# Mutating a minibinder against DNA protection during starvation protein

Target, DNA protection during starvation protein from the Terrabacteria group: MQKTNIDVKGILNKLVANHGVLYTKLHQHHWYVQGASFYTLHEKFEELFGSVDSNNDVIAERLIAIGGQPFSTLSEYLEHASIEEKPYTKKVSAEDMVASVVHDYRILRDELVEGIELTGEAGDDCTQDMLIGYKTEIDKNIWMLQAFLGQSPLEGE

Starting binder, 63 residues: GEEERRAKREILRILRELFLALRRARYRANMDGDPASAEVLQALTRIVREMIKEVRREIREDQ

This is the structural model for those sequences.
Amino acid sequence: MQKTNIDVKGILNKLVANHGVLYTKLHQHHWYVQGASFYTLHEKFEELFGSVDSNNDVIAERLIAIGGQPFSTLSEYLEHASIEEKPYTKKVSAEDMVASVVHDYRILRDELVEGIELTGEAGDDCTQDMLIGYKTEIDKNIWMLQAFLGQSPLEGE
Amino acid sequence: GEEERRAKREILRILRELFLALRRARYRANMDGDPASAEVLQALTRIVREMIKEVRREIREDQ
Repeated sequence: MQKTNIDVKGILNKLVANHGVLYTKLHQHHWYVQGASFYTLHEKFEELFGSVDSNNDVIAERLIAIGGQPFSTLSEYLEHASIEEKPYTKKVSAEDMVASVVHDYRILRDELVEGIELTGEAGDDCTQDMLIGYKTEIDKNIWMLQAFLGQSPLEGE
Repeated sequence: GEEERRAKREILRILRELFLALRRARYRANMDGDPASAEVLQALTRIVREMIKEVRREIREDQ
């Protein structure tokens, strides 16, 4: 088995784990958000966890299609994810919730950049195309969430 | 050669792990209301990002 094919499978599975954790975090934000932006953010966080769920299914099925085995249990997600979670033990502002999502999407974006490079080295055009398209979506989400915070899309990079 | 390229890929892996650790630490410092630490961590993050860019460029030139 080529080393670059193993590296492609590895990065796809890292994305699967991160999506599993992020799905739960977006539900956490969806349930706990309070304040003047409640209706907007309650709905936005739901839109985002729907997108995370759909995109993860696409990634996991591509991983299967190229001969990999996706992480499929909560313990595997927690063990392998770079995205961190914790229970709310005190009140968290709506702005801090949005900042948390930006932070997490930038982690995903960096992994997508690595995946685009690895698939290019492997000659896996179909996986690369999928990752490029998803990175475009993530960049748009980062812009919109940063705009909510009153910040330009690249502030904090 | 091949051994030099392998070493650069290993360096790149290490730098990416360091970059993630720094990004997490900066995020925590901001959430803890510690702007002095966040500034130091941001400066380190920028340095590591530039190192990553340079190592990536070197790997491309060896192909």

The target site is a largely acidic helical stretch from Asp96 to Glu121, bordered by loops carrying Lys3 to Asn5, Ser82, Glu84 and the terminal Gly156 and Glu157. The binder meets it with two helices, mainly the first.

Every structure and outcome here is predicted, and none is measured. Each design is compared with the reference, the best design so far. Mutated positions always belong to the binder.

## Gln42 to Leu

Gln42, on helix 2, hydrogen-bonds to the backbone of target Glu157. The predicted verdict on Leu is improved binding, and this design becomes the reference.

Leu42 rests against target Gly156. Binder Arg46 takes over the backbone bond, while binder Arg26 leaves Gly156 for a salt bridge with target Glu155, close to the like-charged Arg106. The gain may come from adding nonpolar contact while preserving the hydrogen bond.

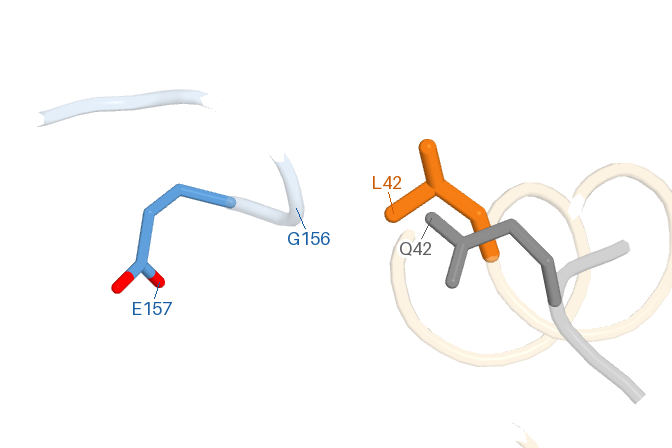
Gln42 to Leu near target Gly156 and Glu157, with the old side chain gray, the new one orange and target residues blue. Each close-up shows one of several predicted models, with close polar atoms joined by dashes; the text follows the consensus of the predictions, so the two can differ.

## Arg24 to Asn, Tyr27 to Phe, Arg49 to Lys

Arg24 bonds to the target's Ser82 backbone and pairs with Glu84, Tyr27 lies against Ser100 and His103, and Arg49 pairs with Glu157. In this variant, modelled binding is about as strong as in the reference, which stays.

Asn24 trades the salt bridge for a hydrogen bond to target His103, and Phe27 adds Ala99. Lys49 only grazes Glu157, and binder Arg26 and Leu42 lose contacts. Gains and losses may cancel.

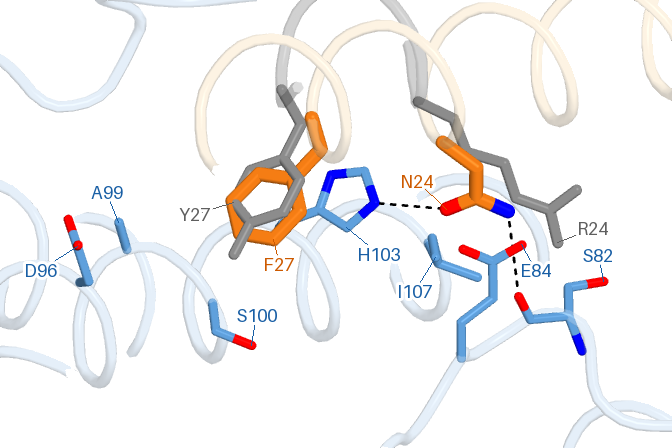
Arg24 to Asn and Tyr27 to Phe, with target Ser82, Glu84, Ala99, Ser100 and His103.

## Leu42 to Glu

Leu42 sits against target Gly156. Glu is predicted to make a far worse binder and is dropped.

No reliable binding arrangement emerges. The new carboxylate is plausibly repelled by the target's Glu155 and Glu157.

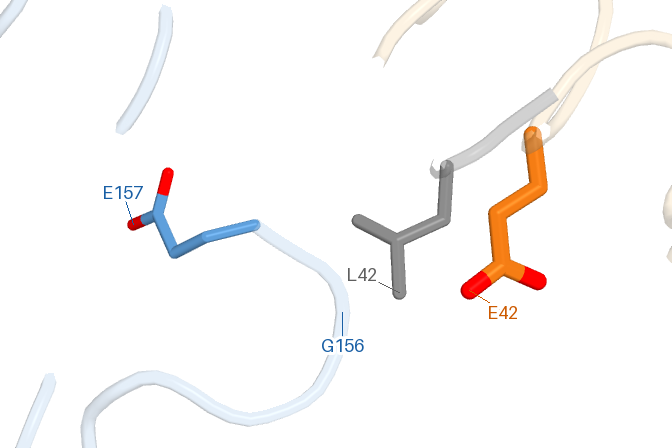
Leu42 to Glu beside target Gly156 and Glu157.

## Tyr27 to Met, Arg28 to Asn, Met31 to His

On helix 1, Tyr27 covers target Ser100 and His103, Arg28 pairs with Glu84, and Met31 touches Asp96. Per the model, these mutations probably lower affinity sharply, so the reference stands.

The binder's placement becomes uncertain. Losing the aromatic ring could matter, but no mutation can be singled out.

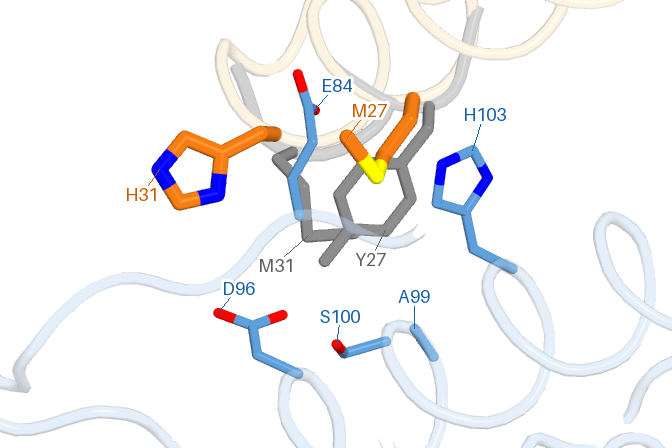
Tyr27 to Met and Met31 to His, overlaid on the earlier design's pose near target Asp96, Ser100 and His103.

## Leu20 to Phe

Leu20, on helix 1, fits against target Ser82 and Ile107. The Phe variant is expected to bind far less tightly than the reference and is discarded.

It has no dependable docked position. The rigid ring is probably too bulky for this space.

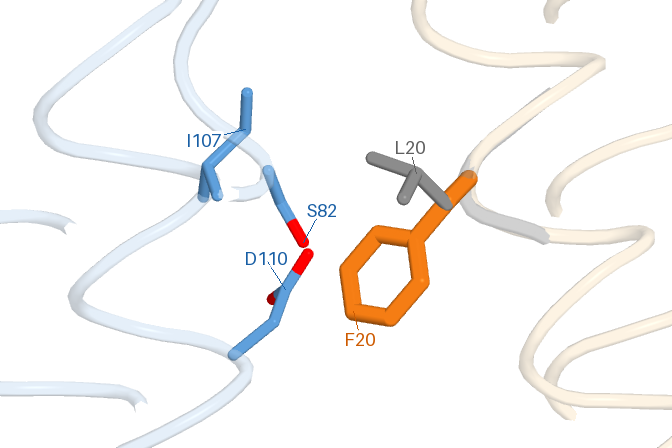
Leu20 to Phe, overlaid on the earlier design's pose near target Ser82 and Ile107.

## Arg16 to Lys, Met31 to Lys, Arg46 to Lys

Arg16 pairs with target Glu114 and Glu117, Met31 touches Asp96, and Arg46 bonds to the Glu157 backbone. Predicted binding worsens greatly, and the reference is unchanged.

The complex is poorly defined. Lysine keeps arginine's charge but lacks its broad hydrogen-bonding group, although the change at Met31 could also be responsible.

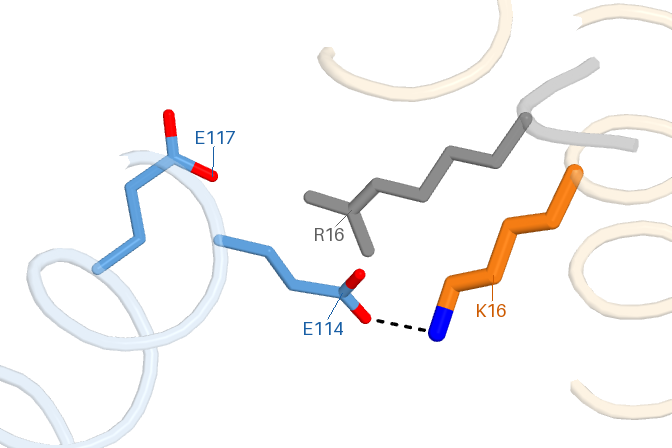
Arg16 to Lys beside target Glu114 and Glu117.

## Arg28 to Trp

Arg28, on helix 1, forms a salt bridge with target Glu84. With Trp, the computed interaction is far weaker than in the reference, which remains in place.

No convincing complex forms. Trp removes the charge and puts a large ring beside a polar loop, and either change might hurt.

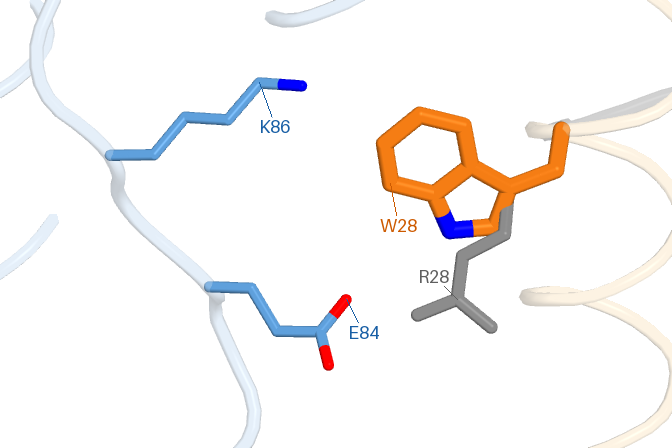
Arg28 to Trp, overlaid on the earlier design's pose near target Glu84 and Lys86.

## Arg16 to Asp, Arg26 to Tyr, Leu42 to His

Arg16 pairs with target Glu114 and Glu117, Arg26 pairs with Glu155, and Leu42 touches Gly156. The prediction is a much poorer binder, so none of these is kept.

The docking is again unreliable. Asp16 would face two like charges, a plausible cause that cannot be separated from the other mutations.

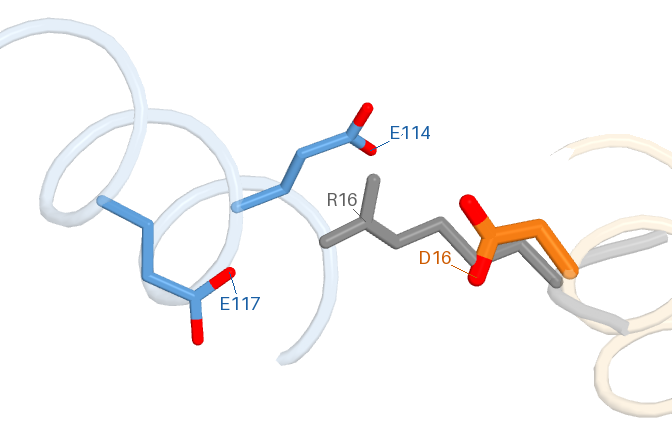
Arg16 to Asp, overlaid on the earlier design's pose near target Glu114 and Glu117.

## Arg24 to His

Arg24, on helix 1, bonds to the target's Ser82 backbone and pairs with Glu84. Per the model, His probably boosts affinity, and this design becomes the reference.

His24 gives up the salt bridge but keeps the Ser82 bond and the contact with Glu84. It also lies against target His103 and hydrogen-bonds to it. Asn made that bond too, so the ring's added packing may be the advantage, though Asn was tried only in combination.

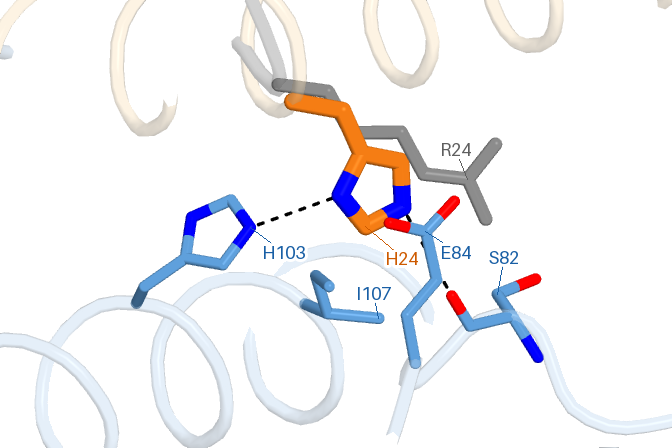
Arg24 to His among target Ser82, Glu84, His103 and Ile107.

## Arg13 to Thr, Phe19 to Lys, Tyr27 to Phe

On helix 1, Arg13 has no lasting target contact, Phe19 grazes Asp110, and Tyr27 covers Ser100 and His103. This variant is predicted to bind more tightly than the reference and replaces it.

Thr13 hydrogen-bonds to target Asn5, Lys19 forms a salt bridge with Asp110, and Phe27 reaches Ala99. Each pairing makes chemical sense, but the credit belongs to the set.

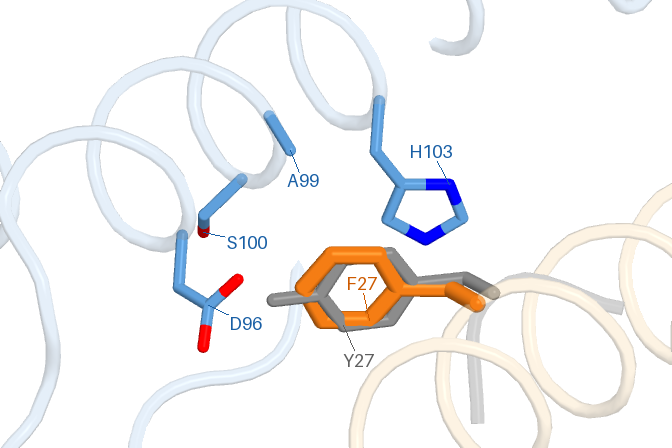
Tyr27 to Phe against target Ala99, Ser100 and His103.

## Ile47 to Glu

Ile47, on helix 2, makes no persistent contact with the target. Predicted binding holds steady, and the reference stays.

Glu47 makes none either, which probably explains why the charge is tolerated.

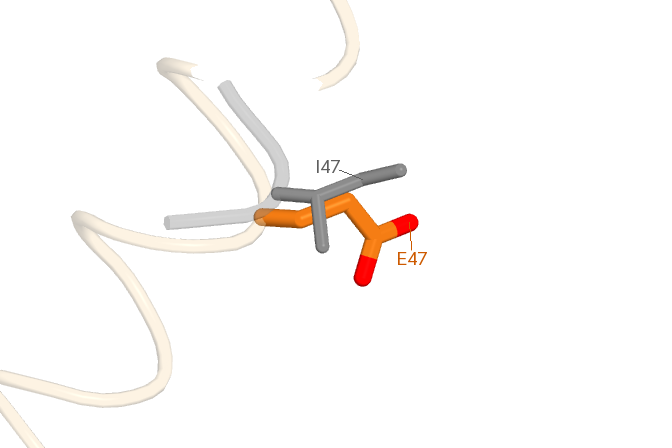
Ile47 to Glu, with no target residue close enough to draw.

## Arg6 to Glu, Leu44 to Lys, Glu61 to Ala

None of these residues steadily touches the target. The variant's modelled binding roughly matches the reference, so it is not adopted.

Glu6 gains a salt bridge with target Lys3, while Lys44 and Ala61 remain out of contact. An exposed ion pair at the rim may be worth little.

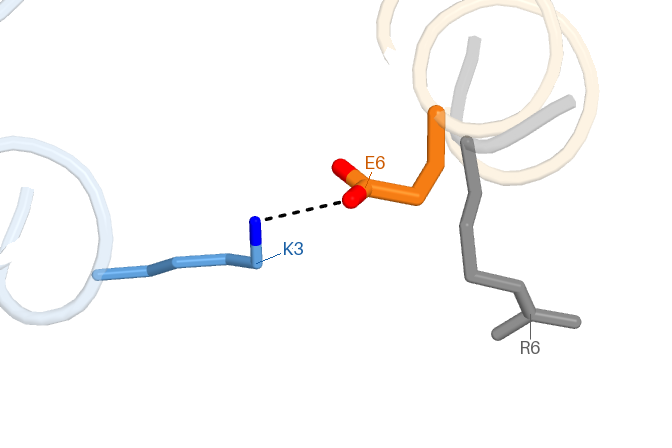
Arg6 to Glu beside target Lys3.

## Leu20 to Thr

Leu20 still contacts target Ser82 and Ile107. Thr is predicted to be a neutral change, and Leu stays.

Thr20 loses Ile107 and only brushes Ser82. Together with the Phe result on an earlier reference, this suggests that excess bulk matters more here than lost packing.

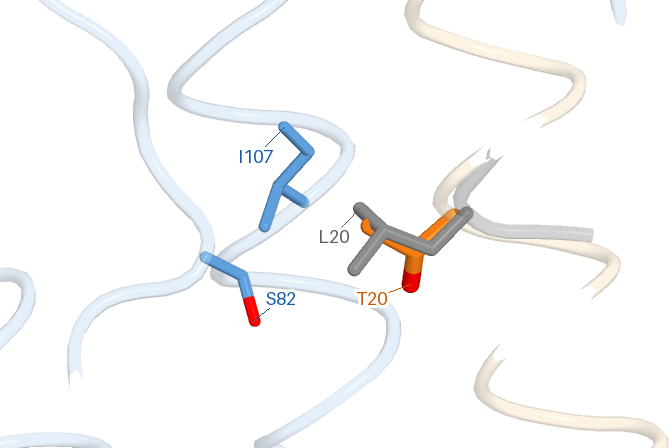
Leu20 to Thr near target Ser82 and Ile107.

## Arg28 to Gln

Arg28 still pairs with target Glu84. Per the model, Gln probably leaves affinity about the same, and Arg is retained.

Gln28 loses the salt bridge and makes only faint contact with target Lys86. The charge therefore looks dispensable in this reference, pointing to bulk or hydrophobicity as the earlier problem with Trp.

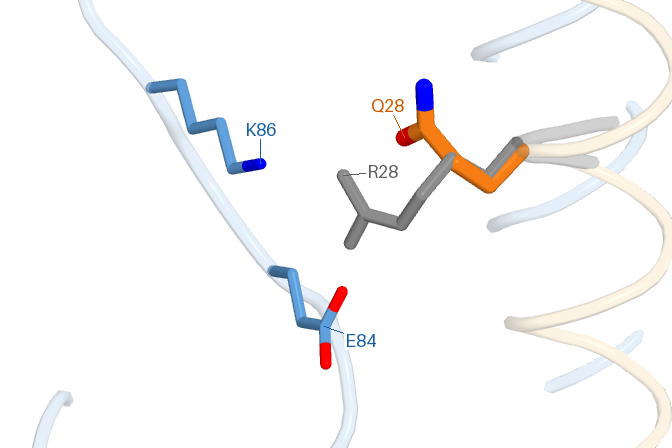
Arg28 to Gln near target Glu84 and Lys86.

## Glu4 to Arg

Glu4, early in helix 1, has no stable target contact. The Arg variant is expected to bind about as tightly as the reference and is not carried forward.

Arg4 also finds no partner, so the charge reversal probably lies too far from the target to matter.

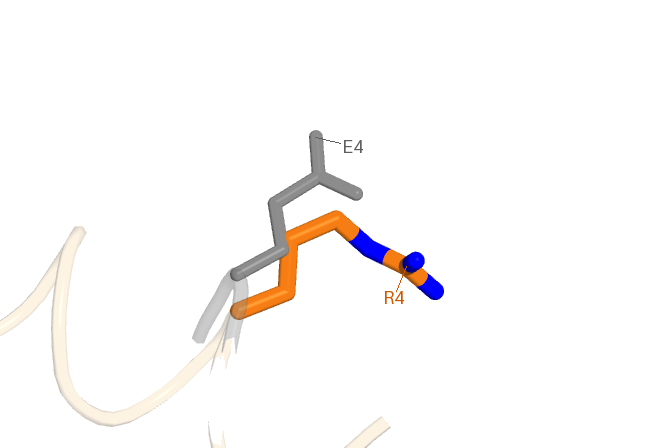
Glu4 to Arg, with no target residue close enough to draw.

## Arg26 to Asn, Thr45 to Val, Ile47 to Glu

Arg26 now only skims target Gly156, while Thr45 and Ile47 have no regular contacts. Predicted binding improves, and this design becomes the reference.

None of the new residues steadily touches the target, so contacts do not explain the gain. Glu47 alone was neutral, which hints at Asn26, Val45 or the combination.

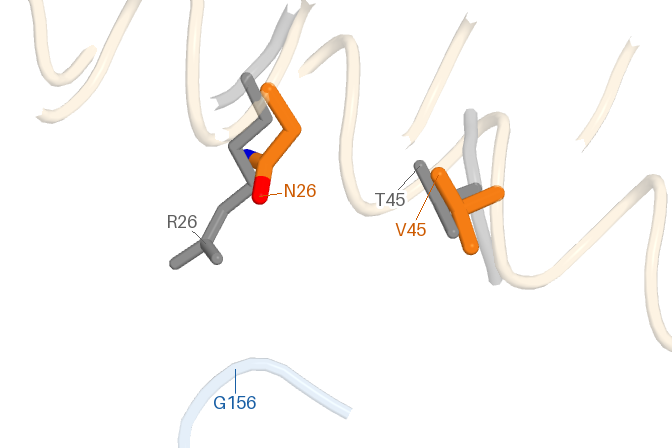
Arg26 to Asn and Thr45 to Val, with target Gly156.

## Arg23 to Leu

Arg23, on helix 1, forms salt bridges with target Asp110 and Glu157, despite lying near Arg109. With Leu, computed binding is far weaker than in the reference, so Arg stays.

The binder shifts, and Leu23 scarcely reaches target His103 and Asp110. Arg23 probably anchors the complex by linking the target's helix to its tail.

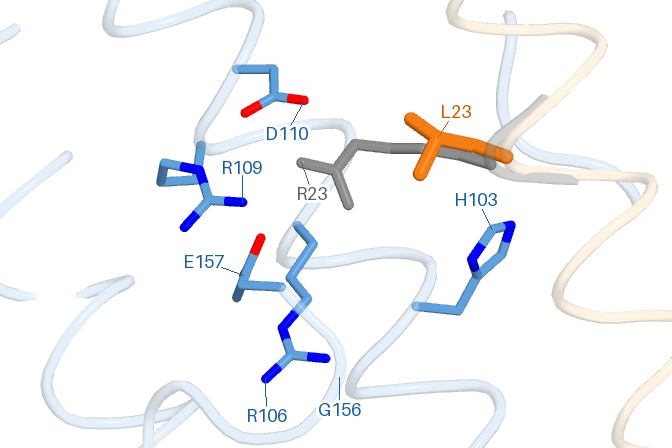
Arg23 to Leu among target His103, Arg109, Asp110 and Glu157.

## The resulting binder

Best design overall: GEEERRAKREILTILRELKLALRHANFRANMDGDPASAEVLLALVREVREMIKEVRREIREDQ

It carries Thr13, Lys19, His24, Asn26, Phe27, Leu42, Val45 and Glu47. It is predicted to bind far better than the starting design, with a confidently modelled interface.

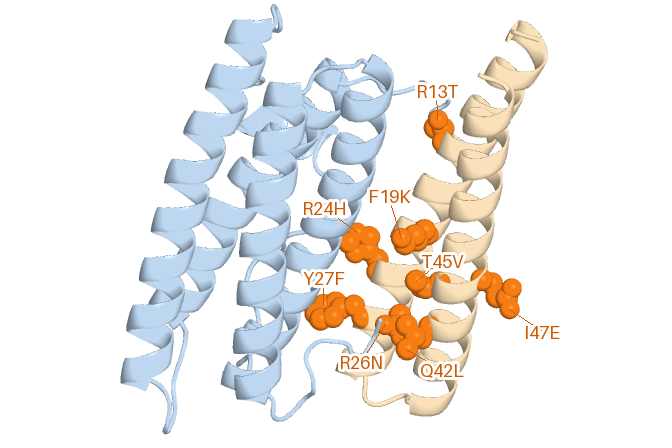
The final complex, with the target pale blue, the binder pale orange and side chains that differ from the start as orange spheres.

## What this target wants

The predictions favor positive binder residues along the target's acidic helix. Arg23, spanning Asp110 and Glu157, has the clearest support. Arg9, Arg16, Lys19 and Arg56 pair with target Glu121, Glu114, Asp110 and Glu117 respectively, though none is tested alone.

Around target His103, the predictions favor rings: hydrogen-bonding His at binder position 24, and Phe or Tyr at 27. At the target's tail they favor nonpolar Leu42 against Gly156, with Arg46 bonding to the Glu157 backbone. Binder Thr13 and Met31 add edge contacts with target Asn5 and Asp96.

Binder position 20 accepts a modest side chain such as Leu or Thr, and 28 a flexible polar one such as Arg or Gln. The predictions argue against large aromatics at either, against negative charge at 42 and possibly 16, and against replacing Arg23 with a nonpolar residue.